The binder covers a mixed surface on bacterial ribosomal RNA small subunit methyltransferase G: a stretch of β-strands, a neighboring nonpolar patch on helices, and loops carrying charged side chains. It is a 92-residue minibinder that lays two helices across this surface, the first mainly along the strands and the second over the helical patch and loops.

Target sequence: MDETLRSTLSEGAAAIGIRLGPAELDRFATYHREILLWNRRINLVSERSAQEIVIRHFLDSLTPAPFLDRPDGALIDLGSGGGFPGIPLRIALPGLQVSLVEASRKKCSFLSHVVRTLRLDGVKVIRKRVKELTAGENLAGRFDTLISRAAFKLPDLIRTASFFLKPGGQLIAMKGADPQEEMEETERISEAAGMVFTACMAVRPPGADSLRNIITYNRVF

Starting binder sequence: DKRSERLVLMSKIFQFLQQNMDESLEDLEDEEEREAIQFEFQVAFHEIKKEFLDTGDFSKLIEKLKELLEEFKSSFKVDEKFLSEFKKLLLQ

Folding the sequences together gives this model.
């Protein structure tokens, strides 16, 4: 990651209220290099340019940071893939205790490598399908935040969040443009699951062509 | 159960204020400026939500909401309709 991309990341993060010092920027630089290297063999990201990874993955992943109820709490990232948004959030917010959930063996190998190489203490990689985790009780009610950028349907995320979240805990769903129909379809489901819709915020990841919709719910009980 | 009522209230207040701000800013041609104002509002509102969810202090909520409206006064259309509807939300 050259000086231009470091400036793009640093200035972009500042535009959304996040200060990245030299240590954080060095971690992002290492992460960026590992993504490019591993993406040659496993499909972590579709982007091939160094700049697109910074804008479409790093800066996009940071957009929820100002809206976390607990920036120092336990966070579970469902369908983490290449570690988005969980790893960028952990780099920016060192108090987060992050669990990265990913079913793919190859992606989990990458995630474990990155967590070790970046020295992200307290970050766990969980190689499971979400259904496997909700069939047991080990992780029930243990998280302050459930976040996902993955292509989960909002009704499924709401039910899943009810299982993992502490009472009062927060679901953050990162959606693309036009989430309104999906949100309308979930009103009855959220009520039944004990999840209350709290906000839908359209935010532009710095340098991005389109808006990110950040949809939040809180667990009632 | 009181936390549930606070969550529902804050959700209704957010949606009301956000819609009013969106309408007030629709004629602002500088898209970057419009997005920055909306982002700053959203962050400020989130802090008020967190405090109210934790404390349940309705008097402080009203004080903080007044401060928020003053901070962003050029970005809202604060007329009699706005004040009437806002008051109804707060009195429910």
């Amino acid at each position: 990651m050259d000086e231009t991309l470091r400036s793009t990341l640093s200035e972009g993060a500042a535009a959304i209220g996040i200060r990245l010092g030299p240590a954080e920027l060095d971690r992002f630089a290492t992460y960026h290099r590992e993504i490019l290297l591993w993406n040659r063999r496993i499909n972590l990201v579709s982007e091939r340019s160094a700049q697109e990874i910074v804008i479409r993955h790093f800066l996009d992943s940071l957009t929820p940071a100002p809206f976390l109820d607990r920036p120092d709490g336990a966070l579970i990232d469902l369908g983490s893939g290449g570690g988005f948004p969980g790893i960028p959030l952990r780099i920016a917010l060192p108090g987060l205790q992050v669990s990265l959930v990913e079913a793919s063996r190859k992606k989990c190998s990458f995630l474990s490598h990155v967590v070790r190489t970046l020295r992200l203490d307290g970050v766990k990689v969980i190689r499971k399908r979400v259904k496997e985790l909700t069939a047991g009780e080990n992780l029930a009610g243990r998280f302050d935040t459930l976040i996902s950028r993955a292509a989960f349907k909002l009704p499924d995320l709401i039910r899943t969040a009810s299982f993992f979240l502490k009472p009062g805990g927060q679901l953050i769903a990162m959606k693309g443009a036009d989430p309104q129909e999906e949100m309308e379809e979930t009103e009855r489901i959220s009520e039944a699951a004990g999840m209350v819709f709290t906000a839908c915020m359209a935010v532009r990841p710095p340098g991005a062509d389109s808006l990110r919709n950040i949809i939040t719910y809180n667990r009632v009980f | 159960d009181k936390r549930s009522e606070r969550l529902v209230l804050m959700s209704k207040i957010f949606q009301f204020l956000q819609q009013n701000m969106d309408e007030s800013l629709e004629d602002l041609e500088d898209e970057e400026e419009r997005e920055a104002i909306q982002f700053e509002f959203q962050v400020a509102f989130h802090e008020i939500k967190k405090e109210f969810l934790d404390t349940g202090d309705f008097s402080k909520l009203i004080e903080k909401l007044k401060e928020l409206l003053e901070e962003f006064k050029s970005s809202f259309k604060v007329d009699e309709k706005f004040l009437s509807e806002f008051k109804k939300l707060l009195l429910q």

All structures and binding changes described here are a computer model's predictions, and none comes from experiment. Each round makes one substitution in the parent, the top design up to that point, and is judged against it.

Problem 1. In the binder's first helix, L7 rests against the target's strand residues V196 and N218. What does L7->F do?

Solution. The score is essentially unchanged, and the parent stays. Phenylalanine keeps both contacts and also reaches the target's G168, T198 and V220. The site apparently has room for a ring, but touching more residues brings no predicted gain.

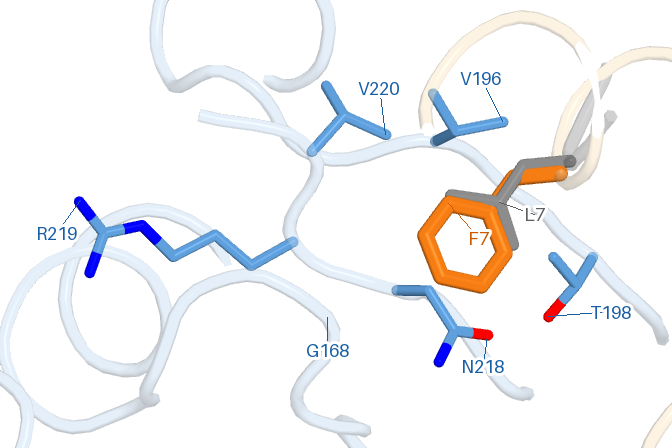
L7->F beside target V196, T198, N218 and V220, with the old side chain in gray, the new one in orange and target residues in blue. Throughout, dashed lines are the polar contacts of just the one model drawn; only those that persist from model to model count as bonds in the text.

Problem 2. One turn along, binder S11 hydrogen-bonds to the backbone of target F197 and touches T198. How does S11->G, which removes the side chain, compare?

Solution. It is computed to be neutral and is not kept. Glycine only grazes F197 and T198, while binder L7 gains contact with target V220 and binder F14 with target C200. Either the hydrogen bond is worth little or these new contacts make up for it.

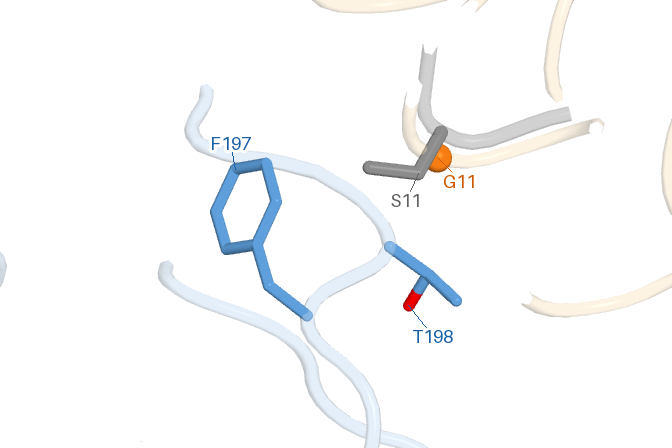
S11->G with target F197 and T198.

Problem 3. Binder Q15, also in the first helix, lies against target F197. What follows from shortening it with Q15->N?

Solution. The two designs are about level by the score, so Q15 remains. Asparagine just brushes the target's F197, T198 and A199, which suggests that glutamine's contact contributes little.

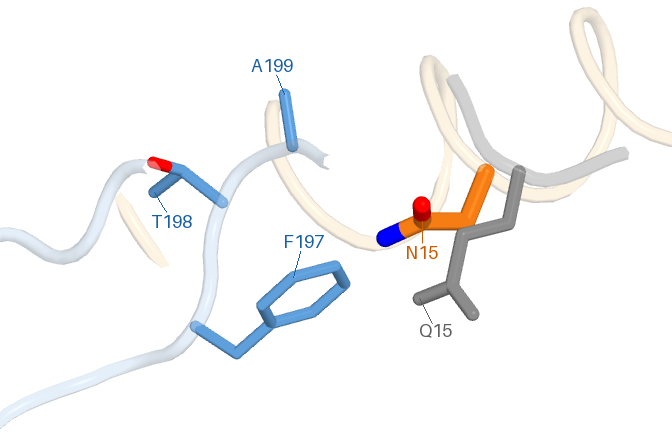
Q15->N near target F197, T198 and A199.

Problem 4. In the binder's second helix, H46 hydrogen-bonds to the backbone of target F67 and L68 and presses against F67 and D69, where a helix gives way to a loop. What is the effect of H46->K?

Solution. The substitution is computed to be strongly unfavorable and is dropped. The model can no longer place the binder reliably, so there are no new contacts to interpret. Lysine might seem a natural partner for the acidic D69, but a flexible chain probably cannot replace a flat ring that both packs and holds hydrogen-bonding groups in a fixed orientation.

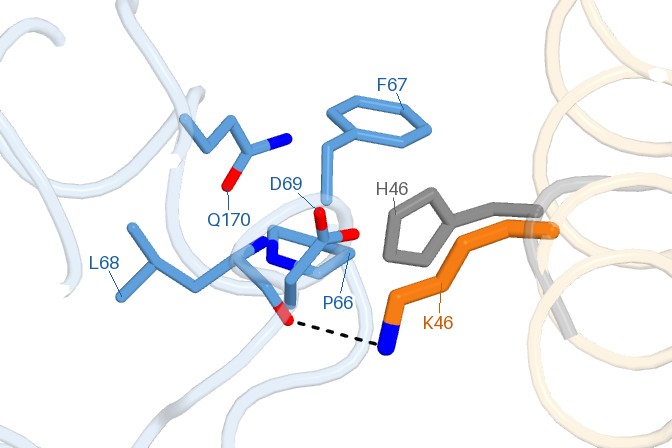
H46->K at target F67, L68 and D69.

Problem 5. Binder Q42, a turn earlier in the second helix, touches the nonpolar target residues F67 and M201. How does Q42->F fare?

Solution. It is far inferior by the score, and the parent stands. Phenylalanine touches the same two residues. Elsewhere, binder Q18 gains a hydrogen bond to the backbone of target C200, and binder E35 stops packing against target R204. The bulky ring may shift how the helices sit, though these contacts do not explain so large a drop.

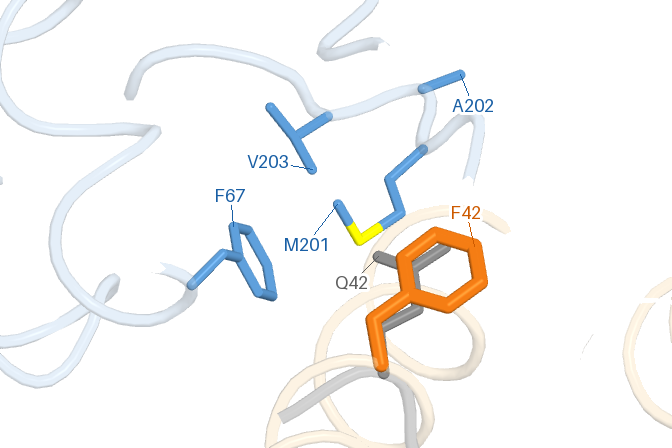
Q42->F beside target F67 and M201.

Problem 6. Binder K49, in the second helix, forms a salt bridge with target D69, hydrogen-bonds to N218 and touches T198. What happens when K49->Q takes away its charge?

Solution. Predicted binding hardly moves, and K49 is retained. Glutamine makes no lasting contact with the target, but binder H46 gains a hydrogen bond to D69, which may compensate. Surface salt bridges also often give little net benefit, because water solvates the separated charges well.

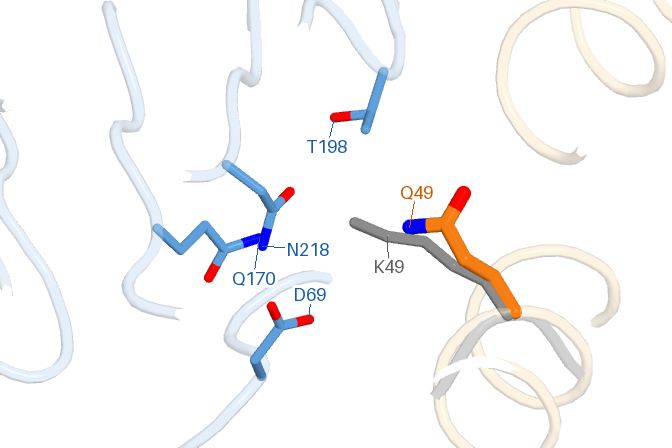
K49->Q with target D69, T198 and N218.

Problem 7. From the second helix, binder F39 sits in a nonpolar patch formed by the target's I16, P66, F67 and V203. What does F39->M change?

Solution. This one is computed to be unfavorable, so F39 stays. Methionine still meets I16, F67 and V203 but loses P66. A broad, rigid ring likely fills the patch better than a slender, flexible chain.

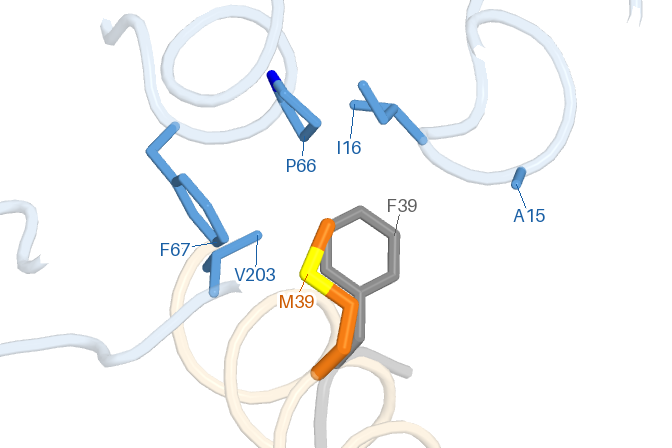
F39->M among target I16, P66, F67 and V203.

Problem 8. Binder H46 still bonds to the backbone of target F67 and L68 and lies against F67 and D69. What comes of H46->G?

Solution. By the score the variant is greatly inferior, and it is discarded. As with lysine, the model finds no dependable arrangement of the complex. Since both a long side chain and none at all fare badly, the histidine's particular shape and hydrogen bonds probably anchor the binder.

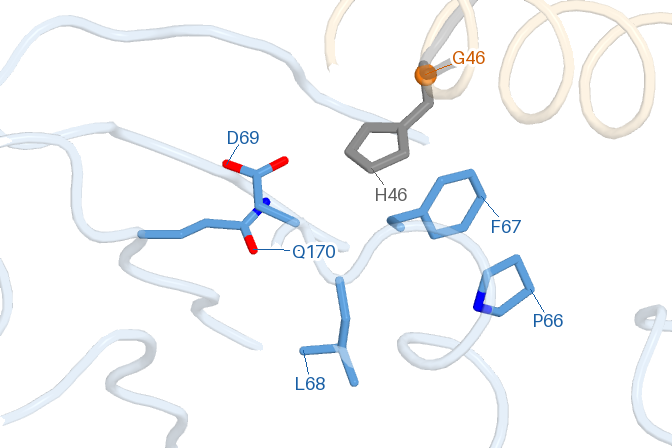
H46->G at target F67, L68 and D69.

Problem 9. Binder Q15 has target F197 as its one contact. What is the result of Q15->K?

Solution. The substitution is computed to be favorable, and this design becomes the parent. Lysine also lies against F197. Binder F14 now touches F197 too, and binder L7 reaches target V220, while binder V8 leaves target V196. The benefit may come from a small resettling of the first helix along the strand, with lysine's long hydrocarbon stem suiting the aromatic ring.

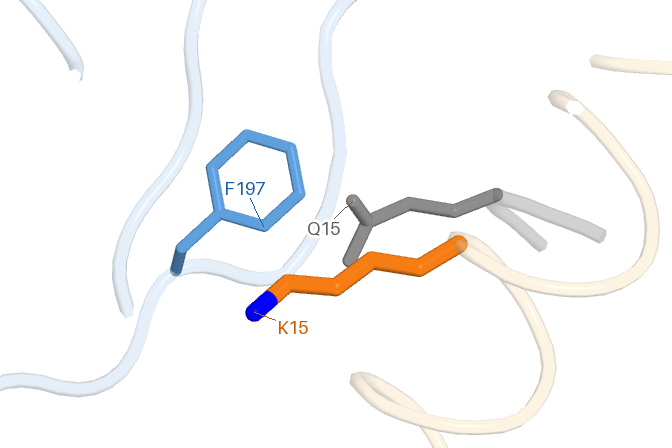
Q15->K next to target F197.

Problem 10. In the new parent, F14 of the binder's first helix spans the target's strand residues F197 and A199. How does F14->H compare?

Solution. Histidine is inferior by the score and is not adopted. It keeps A199 but loses F197. Its smaller, more polar ring is probably a poorer cover for these nonpolar residues.

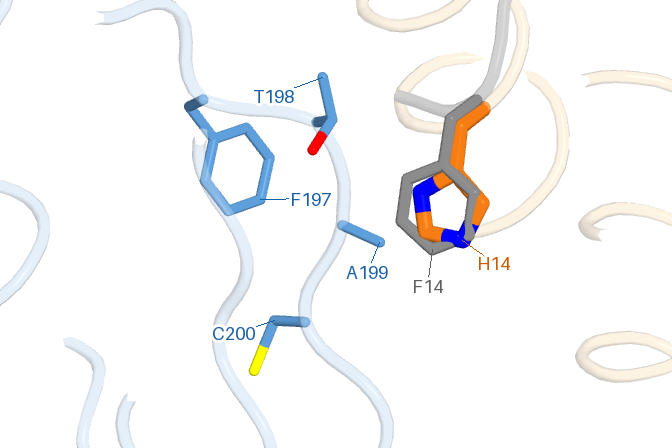
F14->H over target F197, T198 and A199.

Problem 11. With binder F14 again bridging target F197 and A199, what does F14->V do?

Solution. The change is computed to be unfavorable, leaving the parent in place. Valine touches F197 and T198 but not A199, and binder S11 picks up target V196. Although nonpolar, valine seems too short to span the site, and its branching near the backbone is less suited to a helix.

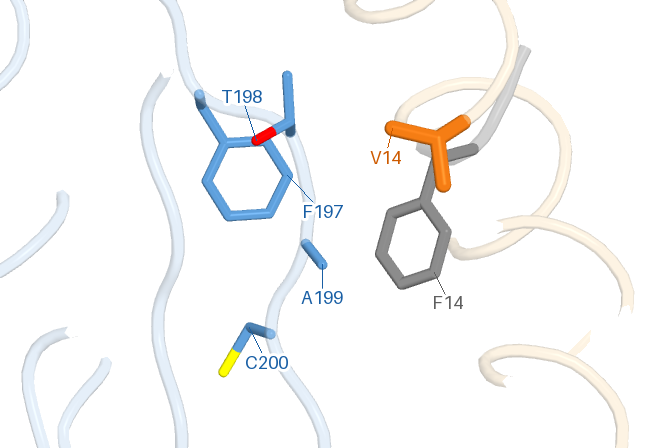
F14->V over target F197, T198 and A199.

Problem 12. The parent's K15 lies against target F197. What is the effect of K15->R, which preserves the positive charge?

Solution. The score shows no real difference, so lysine is kept. Arginine holds on to F197 and adds a salt bridge to target E187. Both long, basic side chains seem to suit the position, and the extra ion pair brings no predicted advantage.

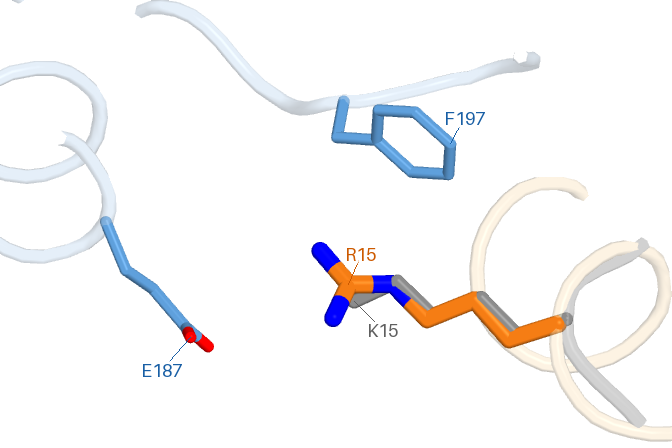
K15->R with target E187 and F197.

Problem 13. Binder F14 contacts target F197 and A199. How does F14->L, with a sizable aliphatic side chain, fare?

Solution. It is computed to be highly unfavorable and is set aside. Leucine touches only A199. In the second helix, binder E31 loses its salt bridge to target R204, and binder Q42 loses contact with target F67. Nonpolar character alone appears insufficient at position 14, and the disturbance to the other helix may explain the size of the drop.

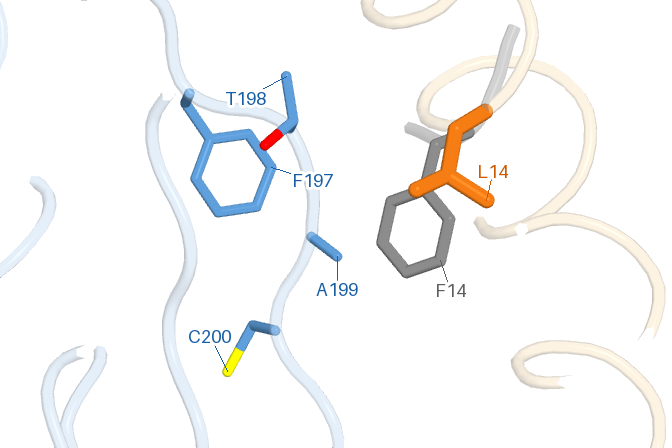
F14->L over target F197, T198 and A199.

Problem 14. In the current parent, binder L7 rests against target N218 and V220. What follows from L7->M?

Solution. The variant is much inferior by the score, and L7 stays. Methionine retains both contacts and adds target G168 and R219, while binder V8 regains target V196. However, two hydrogen bonds disappear: binder S4 to the backbone of target V220, and binder K49 to target N218. Phenylalanine was tolerated in the earlier parent, so size alone is an unlikely cause. Methionine may instead settle in a way that displaces its neighbors.

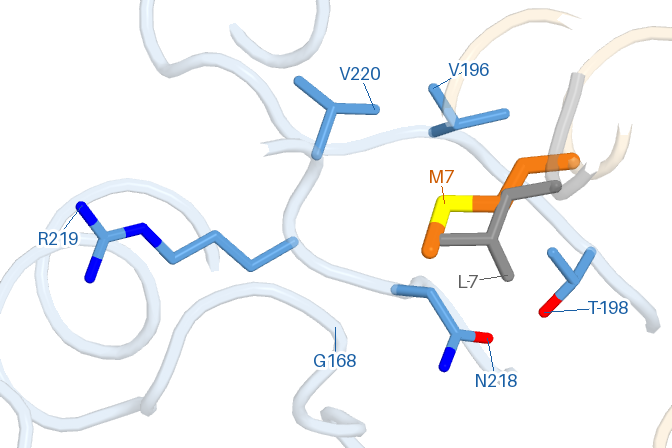
L7->M beside target G168, N218, R219 and V220.

Problem 15. Binder K50, in the second helix, touches D69 in the target's loop without forming a salt bridge. What does K50->V do?

Solution. Valine is superior by the score, and the design carrying Q15->K + K50->V becomes the parent. The new side chain also touches D69, so the contacts do not explain the gain. One possibility is that it helps to remove a positive charge near the target's R70.

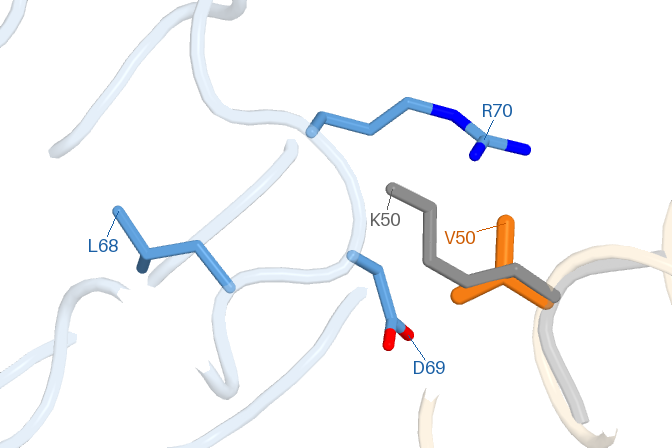
K50->V beside target L68, D69 and R70.

Problem 16. In this parent, binder S11 still hydrogen-bonds to the backbone of target F197. How does S11->G compare in this setting?

Solution. Once again it is computed to be neutral, and serine is retained. Glycine makes only glancing contact with target F197 and T198. The same result in two parents suggests that this hydrogen bond is dispensable.

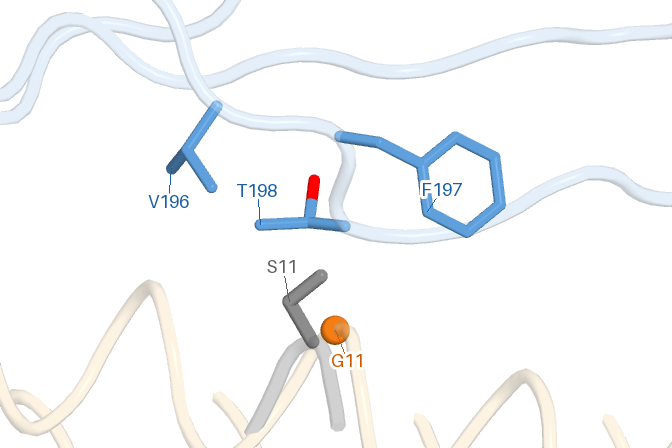
S11->G with target V196, F197 and T198.

Problem 17. Binder F14 continues to cover target F197 and A199. What is the outcome of F14->Q?

Solution. Glutamine is inferior by the score, and the parent is unchanged. It touches A199 but not F197. Like histidine, valine and leucine, it reaches only one of the pair, which suggests that phenylalanine's advantage lies in covering both.

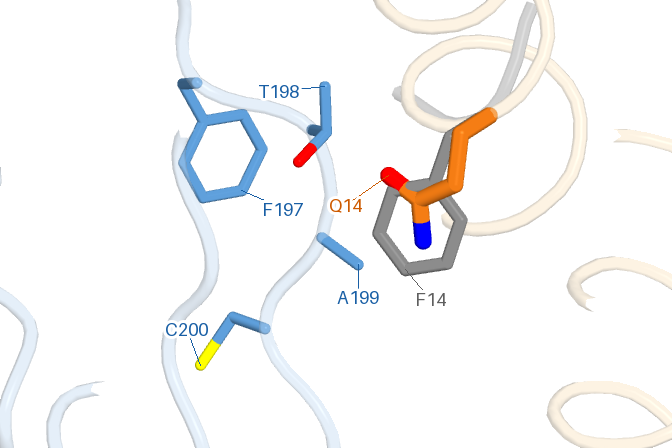
F14->Q over target F197, T198 and A199.

The best design overall carries Q15->K + K50->V. It is far superior to the start by the score, and its interface is predicted with confidence.

Final binder sequence: DKRSERLVLMSKIFKFLQQNMDESLEDLEDEEEREAIQFEFQVAFHEIKVEFLDTGDFSKLIEKLKELLEEFKSSFKVDEKFLSEFKKLLLQ

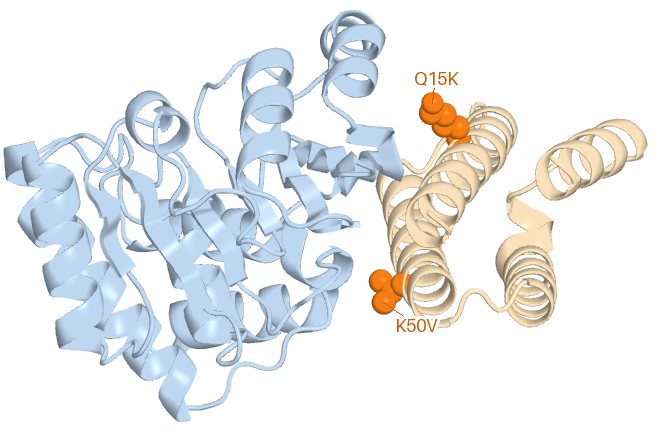
The whole final complex, with the target in pale blue, the binder in pale orange and the side chains that differ from the start as orange spheres.

For this target, the predictions favor an interface built on three ring-bearing binder residues. H46 hydrogen-bonds to the backbone of target P66 and F67 and to D69 in the final model. F39 fills the nonpolar patch at target I16, F67 and V203, and F14 spans target F197 and A199. Every replacement tried at these positions lowers predicted binding.

Around them, the predictions favor a long, basic side chain at binder position 15, against target F197, and valine over lysine at 50, beside target D69. They favor glutamine over phenylalanine at 42, and leucine or phenylalanine at 7, where methionine is best avoided. The polar contacts of binder S11 and K49 can each be given up with little computed cost. Binder E31 and E35 form modelled salt bridges with target R204, as does binder D54 with target R70, but these positions remain untested. Above all, the predictions argue against trading the three rings for smaller or more flexible side chains, and against assuming that an added contact or salt bridge will improve a design.